User: The target is an SCP domain-containing protein from asterids, possibly just one domain of it, and the binder is a nanobody.

Target sequence: MELPLTWDSNLENYAKWWASQRREDCRLRHSFPEGDFKLGENIYWGSGNTWTPTEAVNAWADEQKYYDYASNSCVEGQLCGHYTQIVWKSTRRVGCARVICDSGDVFMTCNYDPPGNYIGEKPY

Starting nanobody: QVQLQESGGGLVQPGGSLRLSCAASGSTFSNAAMGWYRQTPGNQRELVATIAPFNFTNYADSLKGRFTISRENAENTVYLQMNSLKPEDTAIYYCKYVRLVGGDDFVAYWGQGTQVTVSS

The two are predicted to dock like this:
Amino acid sequence: MELPLTWDSNLENYAKWWASQRREDCRLRHSFPEGDFKLGENIYWGSGNTWTPTEAVNAWADEQKYYDYASNSCVEGQLCGHYTQIVWKSTRRVGCARVICDSGDVFMTCNYDPPGNYIGEKPY
Amino acid sequence: QVQLQESGGGLVQPGGSLRLSCAASGSTFSNAAMGWYRQTPGNQRELVATIAPFNFTNYADSLKGRFTISRENAENTVYLQMNSLKPEDTAIYYCKYVRLVGGDDFVAYWGQGTQVTVSS
């Protein structure tokens, strides 16, 4: 029996830190350059204040419809990496945070540990 | 500018232990990522271990269980505890510091390296 993701307050604090760094510019950016360290990360931006954290998570999970397990590939022009991180076989913990940016838009980030999305590996 | 000073390298017998230290000056440590990399002649630097803010760590698969990265923010120092050393661990070990500048740019700094030699 596989365990669900467990909320981790230390990952939440990491997410709060990163979200706070985005408050002034609200740019959709990951917290470190690829290749320097590995921590799973899903980021989301929503214009205005009309969306919810649940809507962000649903958008990430809905990428499943574009993911082809047999070939470990994503429909051309679509994204699947948020979904594959959420369901990643070795990932056990999650923490999230959001910030209302100076513009009024919202930036949200979730961090995952152990990280997923290793190139050449299937999520399950 | 951030300056990195590695220490703790040297000659050790197989099976022995060393603790590498990397002290950073010129910036506050708590929101930076740090790492240890190693290099043998003729090869690219390879990852040994990294530690991110809030102490999230990663290790090269081949080194898991023998090496431990940790850090002390009050002293701006990151450590690499190396146990059960093998001749294959002989290399120059480099400290790397990565921090965010200006809200959206990452800047990396490298130390000068410290030699570890594992030989009987």

Where do they meet?

Reply: The target's site has a helical face bearing Tyr14, Trp17 and Trp18, a neighbouring stretch with Phe32 and Phe37, and a charged edge around Arg22 and Asp25. All three of the nanobody's CDR loops reach it. Numbering is sequential along each chain, not by an antibody scheme. All structures and binding effects here are computed, not measured.

User: Should the replacement F54L go into affinity maturation?

Reply: No; it is predicted to undermine binding severely. The binder's Phe54, in CDR2, lies against target Asn13, Tyr14 and Trp17 and makes a backbone hydrogen bond to Asn10. With leucine, no reliable binding pose emerges. Leucine is hydrophobic too, so the flat aromatic ring may be what this surface needs.

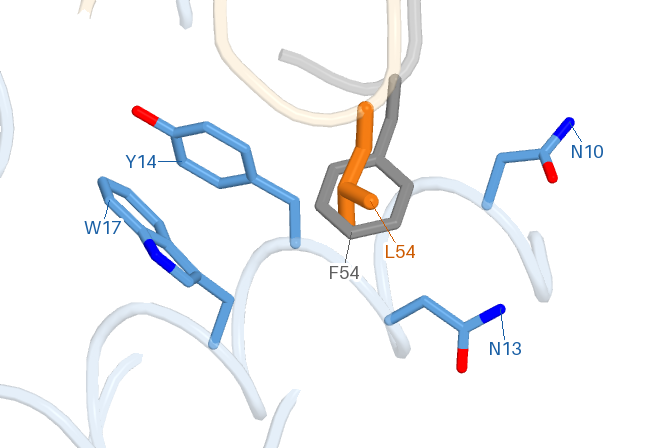
F54L beside target Asn10, Asn13, Tyr14 and Trp17, with the old side chain gray, the new one orange and the target's residues blue. The close-ups each come from a single predicted structure, whose polar contacts are dashed; only those that persist from model to model count as bonds in the text.

User: Does the nanobody bind the target better with F54V?

Reply: No, it is predicted to bind worse. The variant cannot be placed on the target with confidence. Valine is probably too short to cover the stretch of target helix from Asn13 to Trp17 as phenylalanine does.

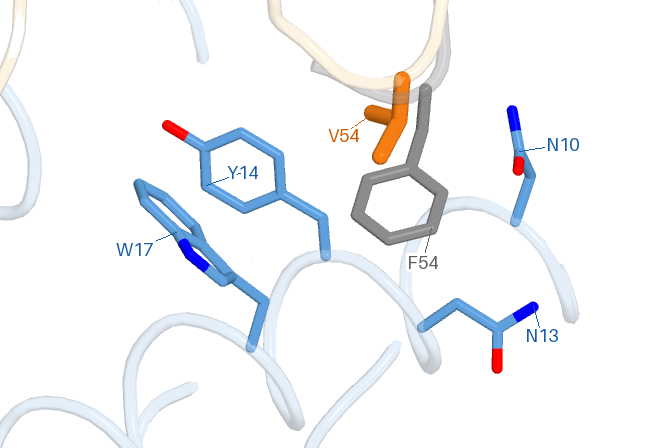
F54V laid onto the earlier design's pose, with target Asn10, Asn13, Tyr14 and Trp17.

User: Is P53F bad news for binding?

Reply: Yes, very bad news in the predictions. The binder's Pro53, also in CDR2, nestles among target Tyr14, Trp17 and Phe32, and with phenylalanine the pose becomes uncertain. The larger ring may not fit, or the loop may depend on proline's rigid backbone.

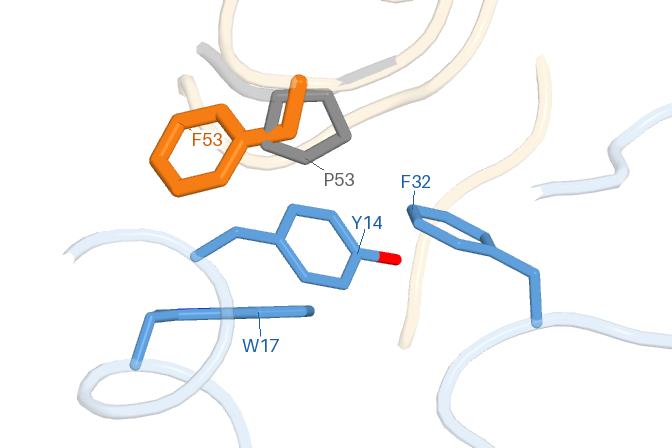
P53F with target Tyr14, Trp17 and Phe32.

User: In which direction does F54I push binding?

Reply: Sharply downward, as modelled. Phenylalanine's contacts along the target helix give way to no dependable arrangement. Three aliphatic side chains now fall short here, which suggests that hydrophobicity alone cannot replace a ring against target Tyr14 and Trp17.

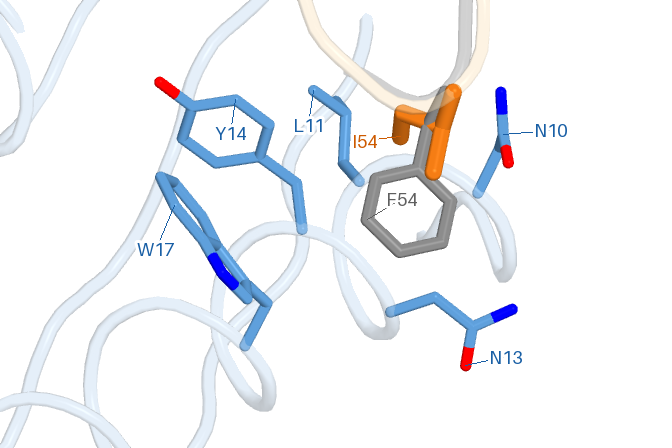
F54I laid onto the earlier design's pose, with target Asn10, Leu11, Asn13, Tyr14 and Trp17.

User: Should N31R be taken forward?

Reply: No; it is expected to weaken binding. The binder's Asn31, in CDR1, rests on target Trp17, whereas arginine only grazes it. The backbone hydrogen bond from binder Phe54 to target Asn10 also disappears. A long, positive side chain may settle poorly against this tryptophan.

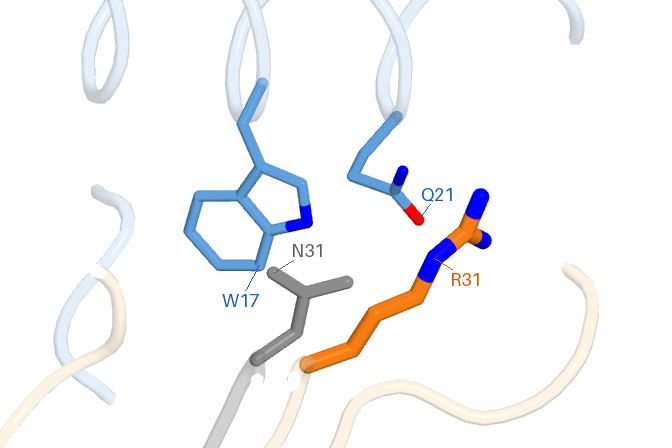
N31R with target Trp17 and Gln21.

User: Does the nanobody bind better with K96S?

Reply: No, predicted binding is far worse. The binder's Lys96, at the base of CDR3, has no consistent contact with the target, yet serine leaves the complex without a trustworthy pose. The contacts do not explain this; lysine might help support the loop.

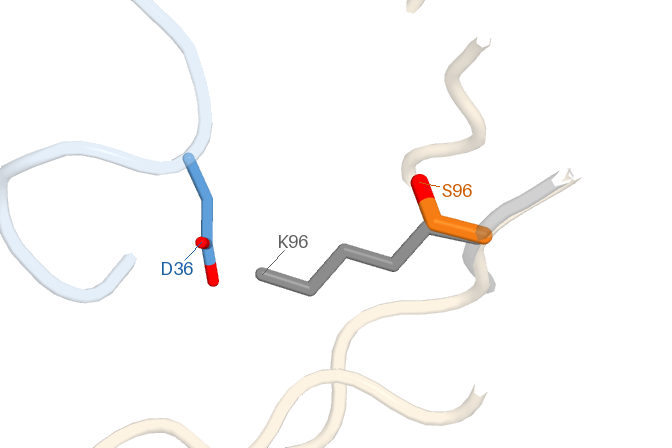
K96S laid onto the earlier design's pose, with target Asp36.

User: Is N31M+G103F bad news for binding?

Reply: Yes, the prediction is for weaker binding. The binder's Met31 still rests on target Trp17. In CDR3, Phe103 keeps glycine's backbone hydrogen bond to target Arg22 and adds contact with Glu24, while binder Asp104 gains a salt bridge to target Arg29.

However, binder Pro53 and Phe54 both lose touch with target Trp17, and Phe54 loses its bond to Asn10. Those losses may outweigh the gains, but neither replacement can be blamed alone. The starting design remains the incumbent.

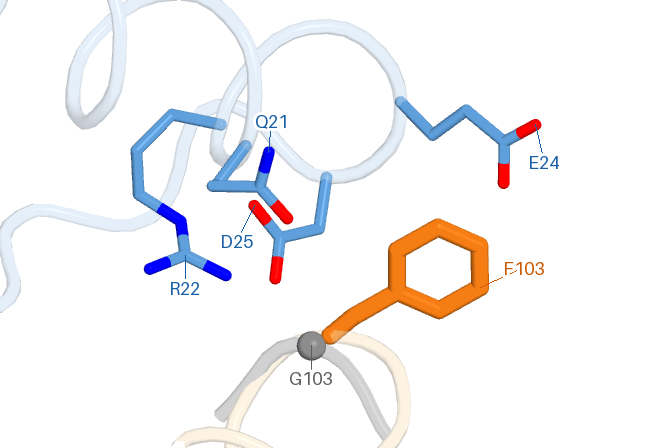
G103F with target Gln21, Arg22, Glu24 and Asp25.

User: In which direction does N58R push binding?

Reply: Upward, by prediction, so this becomes the incumbent. The binder's Asn58, in CDR2, simply leans on target Lys38. Arginine hydrogen-bonds to that residue's backbone and reaches target Pro115. Its length and several hydrogen-bond donors probably suit the exposed backbone of this loop.

Elsewhere, binder Lys96 meets target Phe37, and binder Asp104 forms a salt bridge with target Arg29. The gain comes even though binder Pro53 leaves target Trp17 and binder Phe54 loses its bond to Asn10, so neither contact appears essential.

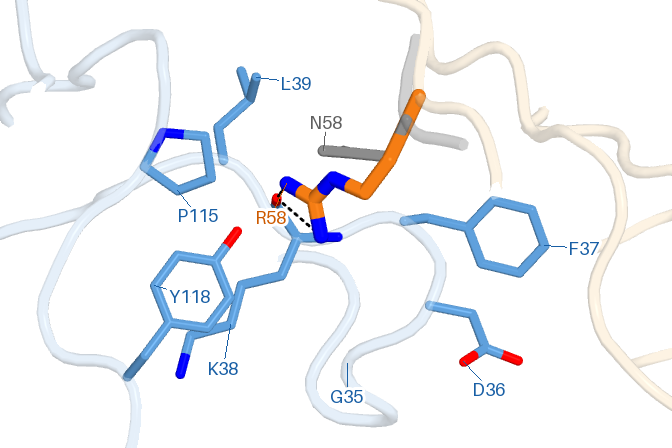
N58R with target Gly35, Asp36, Phe37, Lys38, Leu39, Pro115 and Tyr118.

User: Should P53G join Arg58 in the design?

Reply: No; it is predicted to damage binding badly. In the incumbent, Pro53 touches target Tyr14 and Phe32, while the glycine variant has no convincing pose. Both a larger and a smaller residue fare poorly, so proline's compact shape and backbone restraint plausibly matter.

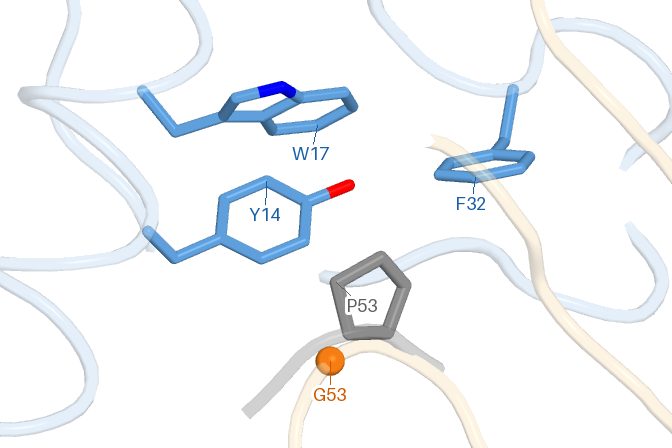
P53G laid onto the earlier design's pose, with target Tyr14, Trp17 and Phe32.

User: Does the nanobody bind better with A52L?

Reply: Yes, it is predicted to bind better, and Leu52 joins Arg58 in the incumbent. The binder's Ala52, in CDR2, hardly reaches target Phe37. Leucine fits against Tyr14, Phe32, Phe37 and Leu39, apparently filling a hydrophobic hollow that a methyl group leaves open. That seems worth the lost contact between binder Pro53 and target Tyr14.

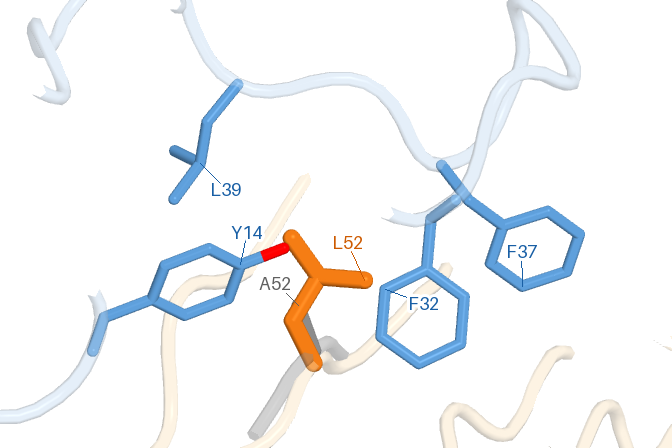
A52L with target Tyr14, Phe32, Phe37 and Leu39.

User: Is F54H bad news for binding?

Reply: Yes, computed binding is much worse. Histidine keeps phenylalanine's contacts with target Asn13 and Trp17 but loses Tyr14, as does binder Phe56. Binder Thr50 and Arg58 also lose hydrogen bonds to the target backbone at Asp36 and Gly35, respectively.

New contacts do not compensate: binder Pro53 touches target Trp17, and target Asp113 meets binder Phe56 and forms a salt bridge with Arg58. A smaller, more polar ring seems a poor substitute here.

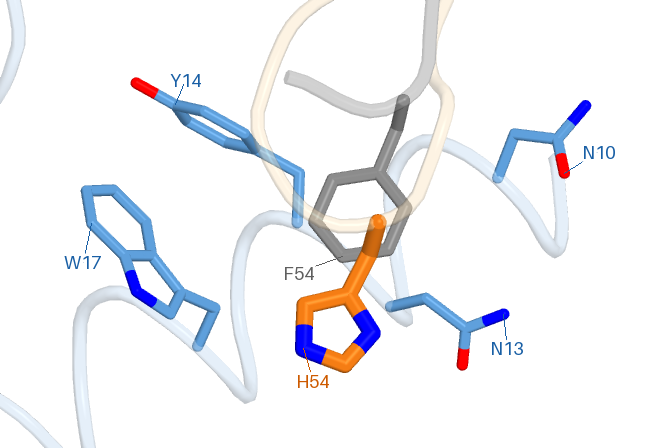
F54H with target Asn10, Asn13, Tyr14 and Trp17.

User: In which direction does L52A+D104W push binding?

Reply: Downward, in the predictions. Returning binder position 52 to alanine gives up leucine's four hydrophobic partners for a faint touch on target Phe37, although binder Pro53 regains Tyr14. In CDR3, Trp104 removes a negative charge near target Asp25 but trades the salt bridge with Arg29 for a backbone hydrogen bond. The A52L round suggests that losing leucine is costly; tryptophan's own effect is unresolved.

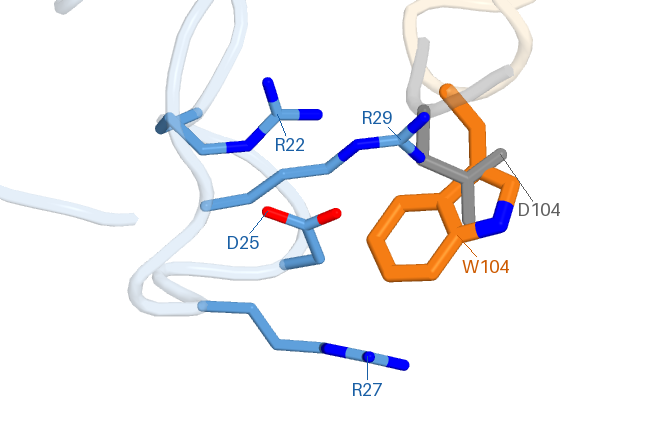
D104W with target Arg22, Asp25, Arg27 and Arg29.

User: Should A33Y+V98E go into affinity maturation?

Reply: No; the pair is expected to undermine binding. The binder's Ala33 in CDR1 and Val98 in CDR3 both sit against target Phe32 and Phe37. Tyr33 hydrogen-bonds to target Tyr14 and the backbone of Ser31, and touches Trp17, Phe32 and Pro33. Glu98 touches target Pro33 but brings its negative charge close to Asp36.

Neither new residue contacts Phe37, and binder Thr50 loses its hold on Asp36. Repulsion and lost hydrophobic contact may outweigh the added hydrogen bonds, though the two replacements cannot be judged separately.

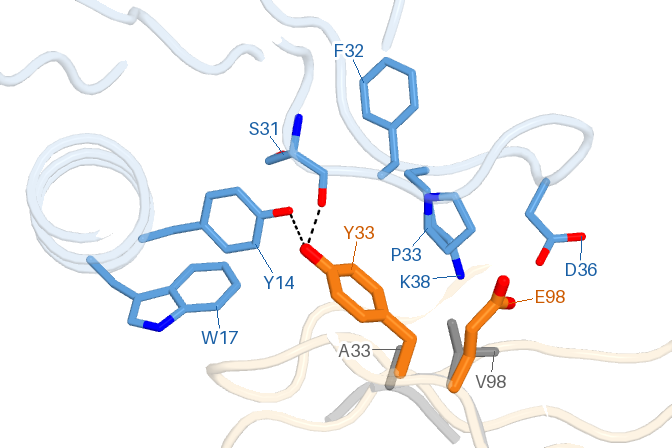
A33Y+V98E with target Tyr14, Trp17, Ser31, Phe32, Pro33, Asp36 and Lys38.

User: Does the nanobody bind better with N31S+G103K?

Reply: No, predicted binding is about the same, and the incumbent stays. The binder's Ser31 touches target Trp17 as asparagine does. Lys103 keeps the backbone bond to target Arg22 and adds a salt bridge to Glu24 and contact with Asp25, while binder Leu100 loses target Trp18. An exposed salt bridge may earn little because water competes for the charges, or the changes may cancel.

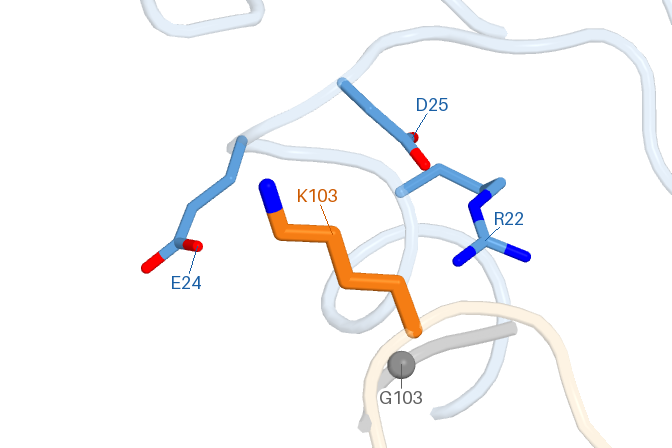
G103K with target Arg22, Glu24 and Asp25.

User: Is N31E+F56I bad news for binding?

Reply: No, it is good news for predicted binding, and both replacements enter the incumbent. The binder's Glu31 keeps the contact with target Trp17 and adds a hydrogen bond, plausibly accepting it from the indole NH. In CDR2, Ile56 covers the same target residues as phenylalanine: Asn10, Leu11, Tyr14 and Leu39.

Binder Arg58 gains contact with target Pro115, while the bonds from binder Thr50 and Arg58 to the target backbone at Asp36 and Gly35 are lost. The bond to Trp17 could explain the gain, but this round isolates neither replacement.

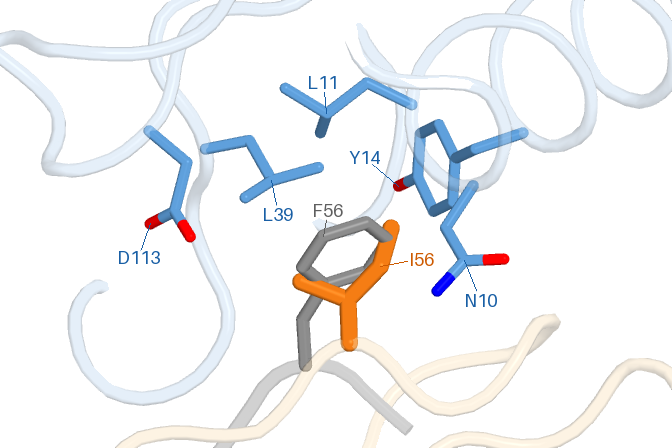
F56I with target Asn10, Leu11, Tyr14, Leu39 and Asp113.

User: In which direction does F54L push binding in this incumbent?

Reply: Steeply downward, as modelled, so Phe54 stays. Leucine touches the same target residues, Asn13, Tyr14 and Trp17. However, binder Glu31 loses its hydrogen bond to Trp17, binder Arg58 its bond to the Asp36 backbone, and binder Val98 its contact with Phe32. New contacts from binder Pro53 and Leu100 do not make up for this. The phenyl ring may help seat the surrounding interface.

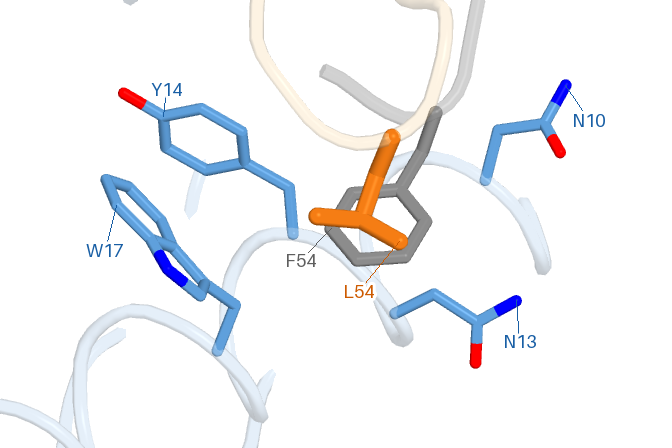
F54L with target Asn10, Asn13, Tyr14 and Trp17.

User: Which design is best overall, and what does this target want from a binder?

Reply: The best carries N31E+A52L+F56I+N58R. It is predicted to bind far better than the start, with a confidently modelled interface.

Final sequence: QVQLQESGGGLVQPGGSLRLSCAASGSTFSEAAMGWYRQTPGNQRELVATILPFNITRYADSLKGRFTISRENAENTVYLQMNSLKPEDTAIYYCKYVRLVGGDDFVAYWGQGTQVTVSS

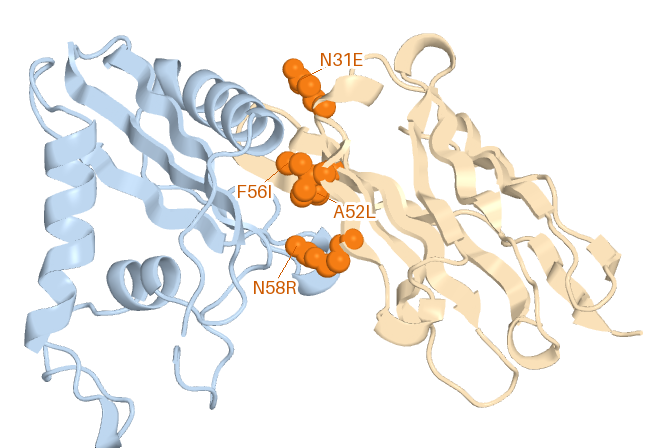
The whole final complex, with the target pale blue, the binder pale orange and the side chains that differ from the start as orange spheres.

The predictions favor a close hydrophobic fit from the binder's CDR2: leucine at 52 against target Tyr14, Phe37 and Leu39, proline at 53, and phenylalanine at 54 across target Asn13, Tyr14 and Trp17. Position 56 can do without a ring, since isoleucine serves there when paired with Glu31, which hydrogen-bonds to target Trp17.

Beside that core, they favor arginine at 58, which in the final model bonds to the target backbone at Asp36 and Lys38 and forms a salt bridge with Asp113. They also favor keeping binder Lys96, which ends up paired with target Glu34 and touching Phe37. The binder's small, nonpolar Ala33 and Val98 cover target Phe32 and Phe37. Its Leu100 and Phe106 cover target Trp18, though no round tests them.

The predictions argue against aliphatic residues or histidine at binder position 54, glycine or phenylalanine at 53, arginine at 31, serine at 96, and tyrosine at 33 combined with glutamate at 98. Variants with new side chains at 103 or 104, along the target's charged edge, show no predicted gain in the pairings tried.